Side-chain substitutions in a minibinder against the Chlamydia trachomatis biotin operon repressor

Target, the biotin operon repressor or possibly one domain of it: MKEIYYEIARTESTNTTAKEGLSLWDPYALTVITTREQTAGRGKFGRVWHSTDQDLLASFCFFLSVNNVDSALLFRIGTEAVMRLGESLGIQEAVMKWPNDVLVQGKKLSGVLCETIPVKTGTCVIIGIGVNGNVGADELLGINQPATSLQELIGRPVDMEEQLKRLTKEIKHLIQTLPLWGRE

Starting design, a 70-residue minibinder: MDLSDSDYFDSELEAFRSAFQELVEYLSSGDDEGVNVDVILKELKKMSDNPQYSEFIAKHILNARIRVRD

Structure prediction before any mutation:
Amino acid sequence: MKEIYYEIARTESTNTTAKEGLSLWDPYALTVITTREQTAGRGKFGRVWHSTDQDLLASFCFFLSVNNVDSALLFRIGTEAVMRLGESLGIQEAVMKWPNDVLVQGKKLSGVLCETIPVKTGTCVIIGIGVNGNVGADELLGINQPATSLQELIGRPVDMEEQLKRLTKEIKHLIQTLPLWGRE
Amino acid sequence: MDLSDSDYFDSELEAFRSAFQELVEYLSSGDDEGVNVDVILKELKKMSDNPQYSEFIAKHILNARIRVRD
């Protein structure tokens, strides 16, 4: 599966960009939409994703030939990919707060927002992921819930491009190994 | 979804998407720096003048950097 990255300086949200571009994306590729700034970031249940230019913000868009995709599996793909990213950095205590959050010692590291859209040939899947990256302690205090970051957890800044590549690899692996299509 | 119309509209959308993605593949050449959408738009305007896709690109992905990985 080919990866096609669209790096956008600013967008309303990466999920919105993915959804509005459905007719443009390669139906056989993993489309990865990234941004440095979201002006109207969304979380699960209408909550606002509070972001800075130091966050990892990406939407993973791909197409399945099936009509009924279990959204719980999509949230599992998103949260598991973040937990595996954390493991690759030495973070061993990450847990999923079902359905859409990744916590480390009770503090939010990441949120996931999944959307499905019916298309002529099956289903378009969009997995939006926000990860607190190089966010400092002062910026974490501005978040209206207990929060942490990759930088805080490992004690040094991370290379955001490298973390995007790692996260993308975990998403591809999970798409291939989870039974999204096993009940066709 | 805006793609639910006649077979004629599906063929036009498919042709545009195919041309866009073909240019993404051709122009990216495996360069880590990638290609800006503006370069692709310039080539596409030679082949098609569909205002719907030009408006999407201008509104949402103008100045995007595109990279392809295998």

The site lay near the target's N-terminus, where a strand (E3 to I8) ran beside a helix bearing T17, E20, G21, S23 and L24, followed by a loop with W25 and D26. The binder's C-terminal strand paired with the target's strand, while its first and third helices covered the neighboring surface. All structures and effects on binding described here were computed, not measured, and reflect how a structure prediction model judged each interface. Each candidate was built on the running best, initially the starting design, and compared with it. Substitutions always refer to the binder.

Candidate 1. R65N was predicted to be neutral. In the binder's strand, R65 made a backbone hydrogen bond with target E7. Asparagine preserved it and added a hydrogen bond of its own to E7. Strand pairing uses main-chain atoms, which may explain why a shorter, uncharged side chain served about as well. The running best was unchanged.

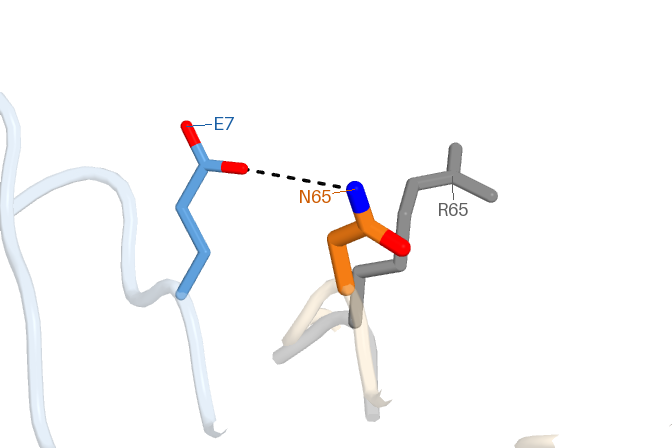
R65N beside target E7, with the old side chain in gray, the new one in orange and target residues in blue. Here and below, any dashes link polar atoms that lie close in one sampled model; some don't hold up in repeat predictions, and the text doesn't count them.

Candidate 2. V68E was predicted to destabilize the complex severely. V68, also in the binder's strand, had rested against target K2 and I4, whereas the variant could not be placed on the target with confidence. Valine suits both strands and nonpolar neighbors, so a charged carboxylate beside I4 was plausibly a poor replacement. It was discarded.

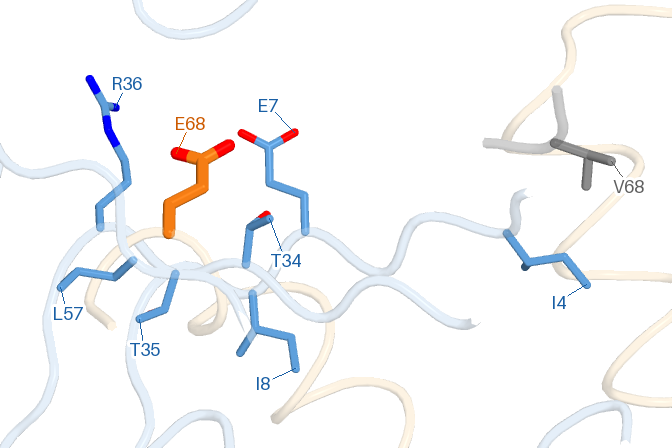
V68E laid onto the earlier design's pose, with target residues including I4, E7 and I8.

Candidate 3. With H60R/R65L, computed binding went down sharply and no reliable pose emerged. H60, in the binder's third helix, had hydrogen-bonded to target E20, and R65 had paired with target E7. Since position 65 had tolerated asparagine, suspicion fell on fitting a long, charged arginine at position 60, but the effects were not separated. Neither substitution was kept.

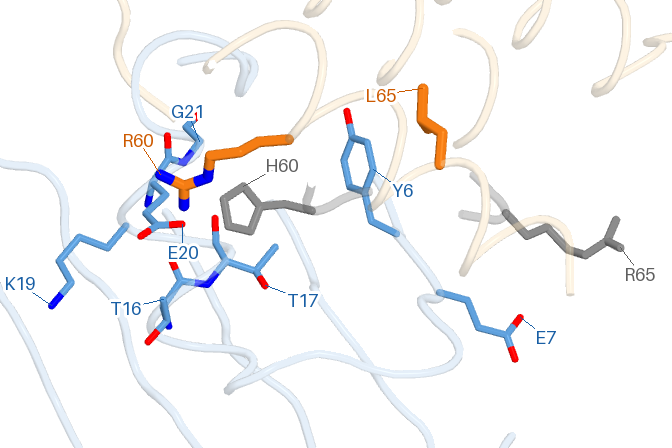
H60R/R65L overlaid on the earlier design's pose, near target Y6, E7, T17 and E20.

Candidate 4. I66S/V68P was predicted to be strongly deleterious, and its placement was uncertain. The binder's I66 had lain against target Y6, and V68 against target K2 and I4. Serine offers little nonpolar surface, while proline lacks an amide hydrogen and tends to disrupt strands. Either could have undermined the pairing, and the pair was dropped.

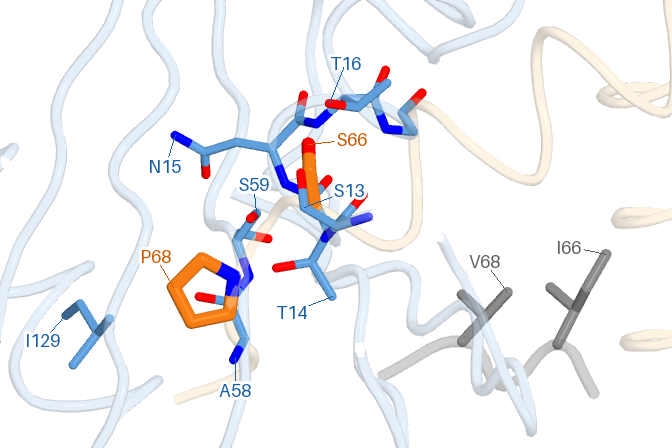
I66S/V68P laid onto the earlier design's pose, with target residues including T14, N15, T16 and T17.

Candidate 5. L3V/R67H left computed binding about level. In the binder's strand, H67 kept the backbone bond to target Y5 and leaned on that tyrosine, but lost arginine's salt bridges to target E7 and E161. In the N-terminal loop, where L3 had no persistent contact, V3 touched target Y28 and hydrogen-bonded to it through the backbone. Either the salt bridges mattered little or the gains offset them. The starting design remained the running best.

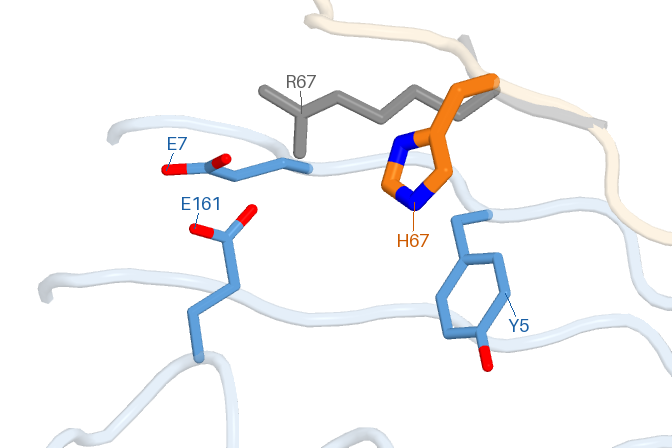
R67H with target Y5, E7 and E161.

Candidate 6. A large destabilization was predicted for R17A/I61R, which yielded no trustworthy pose. R17, in the binder's first helix, had stretched across target S23, L24 and P27, and I61, in the loop before the strand, had met target Y6 and W25. Alanine removed most of one side chain, and arginine brought a charge to an aromatic patch. Either might explain the result, and neither was retained.

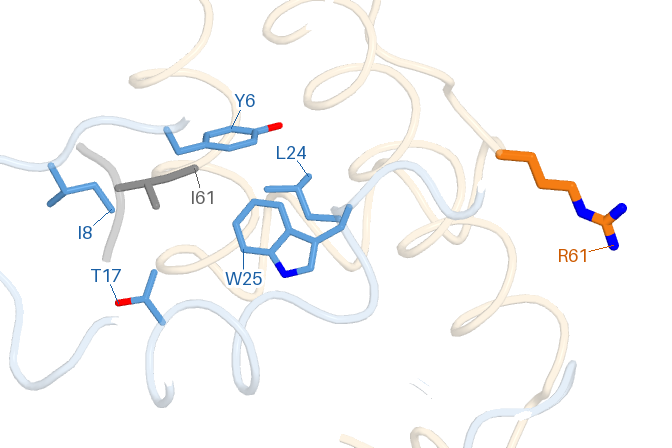
I61R superimposed on the earlier design's pose, among target Y6, I8, T17, L24 and W25.

Candidate 7. R67H/R69E was predicted to have no appreciable effect. H67 again exchanged the salt bridges to target E7 and E161 for contact with target Y5. At the end of the binder's strand, R69 had sat near the like-charged target K165. Glutamate formed a salt bridge there, but approached the negative target E3, so one repulsion may have replaced another. Backbone pairing survived at both positions, and the running best stood.

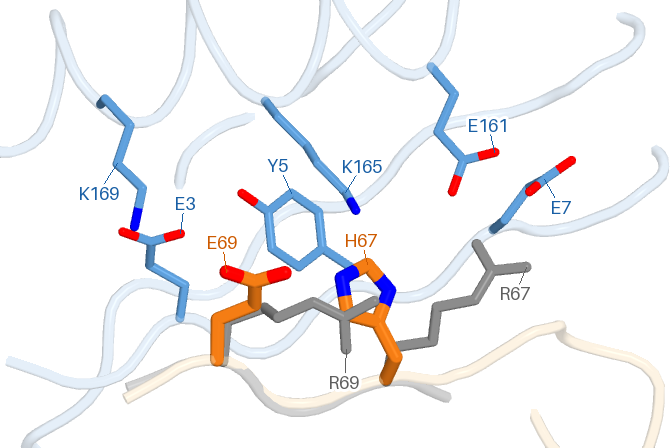
R67H/R69E with target E3, Y5, E7, E161 and K165.

Candidate 8. Computed binding fell steeply with V24N. V24, in the binder's first helix, had only grazed target I4 and Y6, yet the variant had no dependable pose. Such light contact hardly explained the loss. Valine may have supported the binder's own core at the edge of the interface, a role ill suited to polar asparagine. The substitution was rejected.

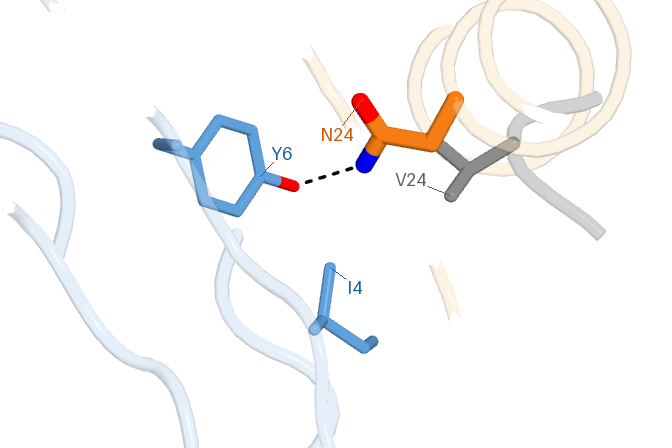
V24N next to target I4 and Y6.

Candidate 9. A58E was predicted to stabilize the complex. Neither alanine nor glutamate at this position in the third helix made lasting contact with the target. Elsewhere, the binder's R17 gained a hydrogen bond to the backbone of target W25, while R65 settled against target E7 and R69 against target K165. The benefit was presumably indirect, perhaps through the helix's stability or position. A58E was carried forward in the new running best.

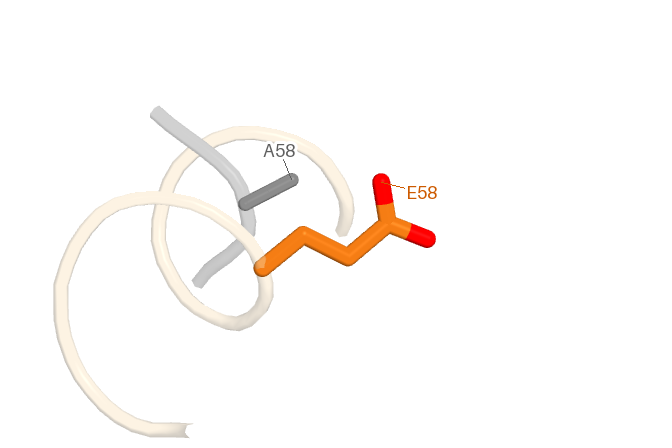
A58E, with no target residue near enough to be drawn.

Candidate 10. For N63E/R69V, the prediction was neutral. Binder loop position 63 stayed clear of the target with either residue. V69 kept the backbone bond to target E3 and the contact with target Y5, and touched E3 instead of K165, while the binder's R65 lost its side-chain contact with target E7. Removing the positive charge near K165 brought no evident net benefit, and neither substitution was adopted.

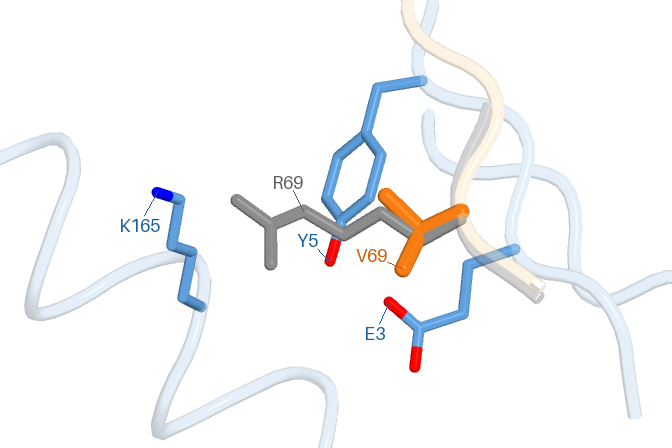
R69V with target E3, Y5 and K165.

Candidate 11. S6N/D7E made little difference to computed binding. In the running best, S6 of the binder's N-terminal loop touched and hydrogen-bonded to target K120. Asparagine gave this up, and position 7 remained out of contact. The binder's R17 also lost its bond to the backbone of target W25. These polar contacts appeared dispensable, and the running best was retained.

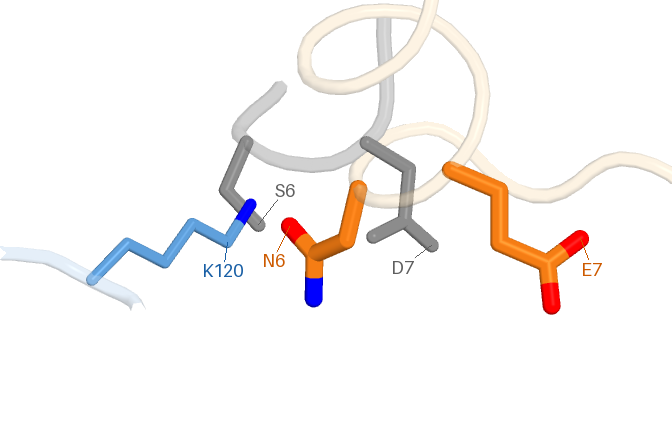
S6N/D7E and target K120.

Candidate 12. Computed binding went up with D2I/H60L. Position 2, in the N-terminal loop, had no regular contact before or after. In the running best, the binder's H60 lay against target I8 and T17, whereas leucine nestled among target T17, E20, G21 and W25. A nonpolar side chain could suit the space beside a glycine and a tryptophan, making H60L the likelier contributor, although it was not tested alone.

The binder's helices also adjusted: F20 and Q21 engaged target Y6 and I57 reached target L24, while F16 left L24 and R17 lost contact with target W25 and P27. Both substitutions joined A58E in the running best.

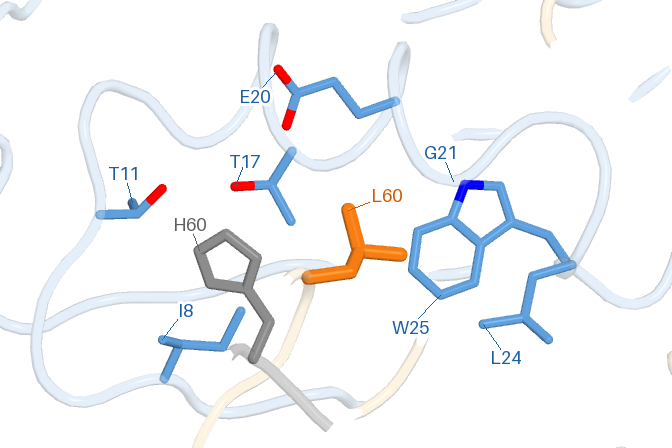
H60L among target residues including I8, T17, E20, G21 and W25.

Candidate 13. I66V/R69V was predicted to destabilize the complex greatly. In the binder's strand, V66 still touched target Y6, and V69 kept its contacts with target E3 and Y5. However, the binder shifted, and L60 lost target T17, E20 and G21, though F16 and R17 gained contacts. R69V had been tolerated in candidate 10, hinting that the shorter side chain at 66 was responsible, but the background differed. The pair was set aside.

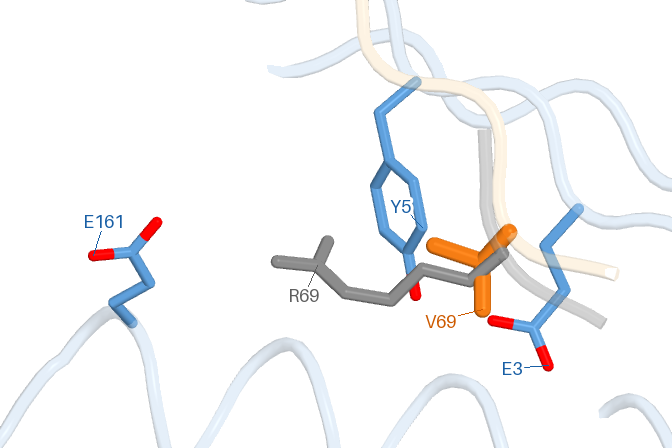
R69V with target E3, Y5 and E161.

Candidate 14. L3I/K59R was predicted to be highly deleterious. The binder's L3 had only brushed target S23, whereas I3 lay against target F63, L64 and S65. In the third helix, R59 formed a salt bridge with target E20 that lysine had not. Yet the binder moved, its F20 and Q21 parting from target Y6 and its L60 from target T17. The new contacts apparently did not compensate, and neither substitution was kept.

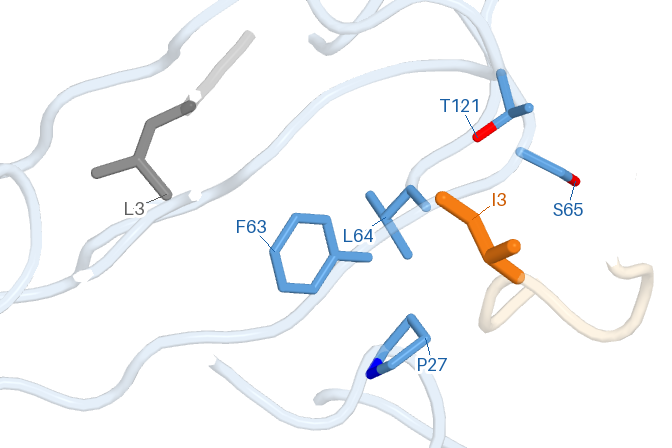
L3I, with the old binder laid onto the new pose, near target P27, F63, L64 and S65.

Candidate 15. M1S/L3I sent computed binding far down. Position 1 made no sustained contact with either residue, and I3 skimmed target S23 much as leucine had. Away from this loop, the binder's F20 and Q21 again lost target Y6 and L60 lost target T17, while F16, V24 and F56 gained contacts. How the loop might cause this was unclear, and the running best stayed in place.

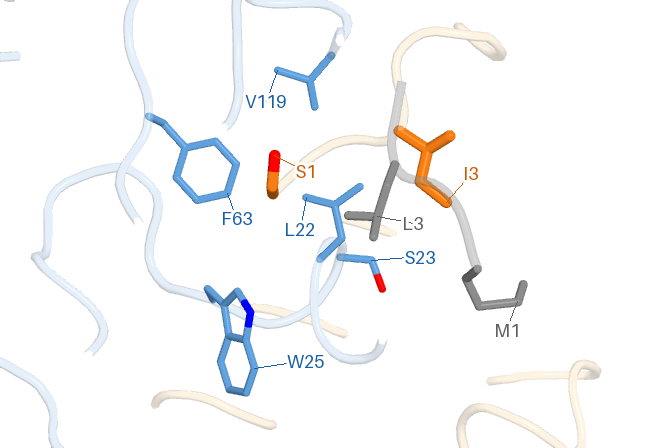
M1S/L3I, with the old binder overlaid on the new pose, near target L22, S23 and W25.

Candidate 16. L3I alone was predicted to destabilize the complex markedly. The faint contact with target S23 disappeared, and the binder's R67 no longer rested on target Y5. These small changes did not explain so large a drop, especially as valine had been tolerated at position 3 in candidate 5, on another background. Still, L3I could have accounted for the losses in candidates 14 and 15, and it was not kept.

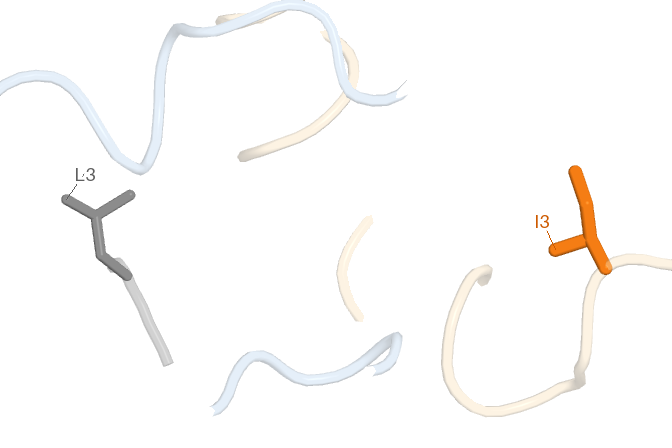
L3I, with the old binder laid onto the new pose and no target residue close enough to draw.

The best design overall was candidate 12, carrying D2I/A58E/H60L. Its interface was modelled with confidence, and its predicted binding was far better than that of the starting design.

Final design: MILSDSDYFDSELEAFRSAFQELVEYLSSGDDEGVNVDVILKELKKMSDNPQYSEFIEKLILNARIRVRD

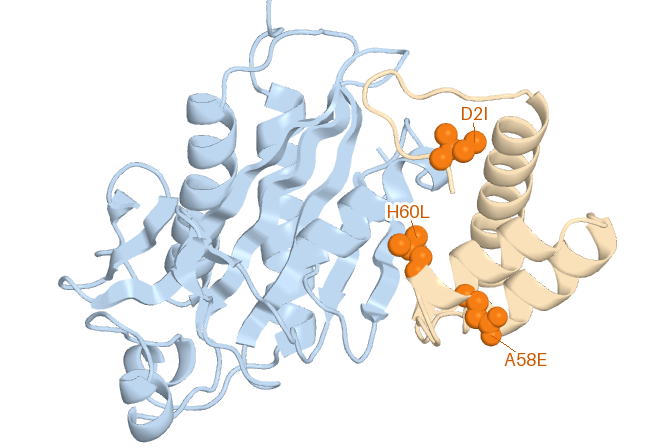
The final complex, with the target in pale blue, the binder in pale orange and the side chains that differ from the start as orange spheres.

For this target, the predictions favored a binder strand whose positions 65, 67 and 69 paired through the backbone with target E7, Y5 and E3. Side chains there could vary, with little net response to salt bridges. The intervening positions favored nonpolar residues, I66 against target Y6 and V68 against target I4.

Beside the strand, the predictions favored hydrophobic coverage: binder F20 and I61 on target Y6, F20 and I57 on target L24, and L60 among target T17, E20, G21 and W25. The binder's long R17 spanned target S23 and L24, and its polar Q21 hydrogen-bonded to target Y6 and the L24 backbone. Away from direct contact, glutamate was preferred to alanine at 58.

The predictions argued against asparagine at 24, glutamate at 68 and, in the final background, isoleucine at 3. Arginine at 60 or 61, alanine at 17, a smaller residue at 66 and proline at 68 were also suspect, although each was seen only alongside another substitution.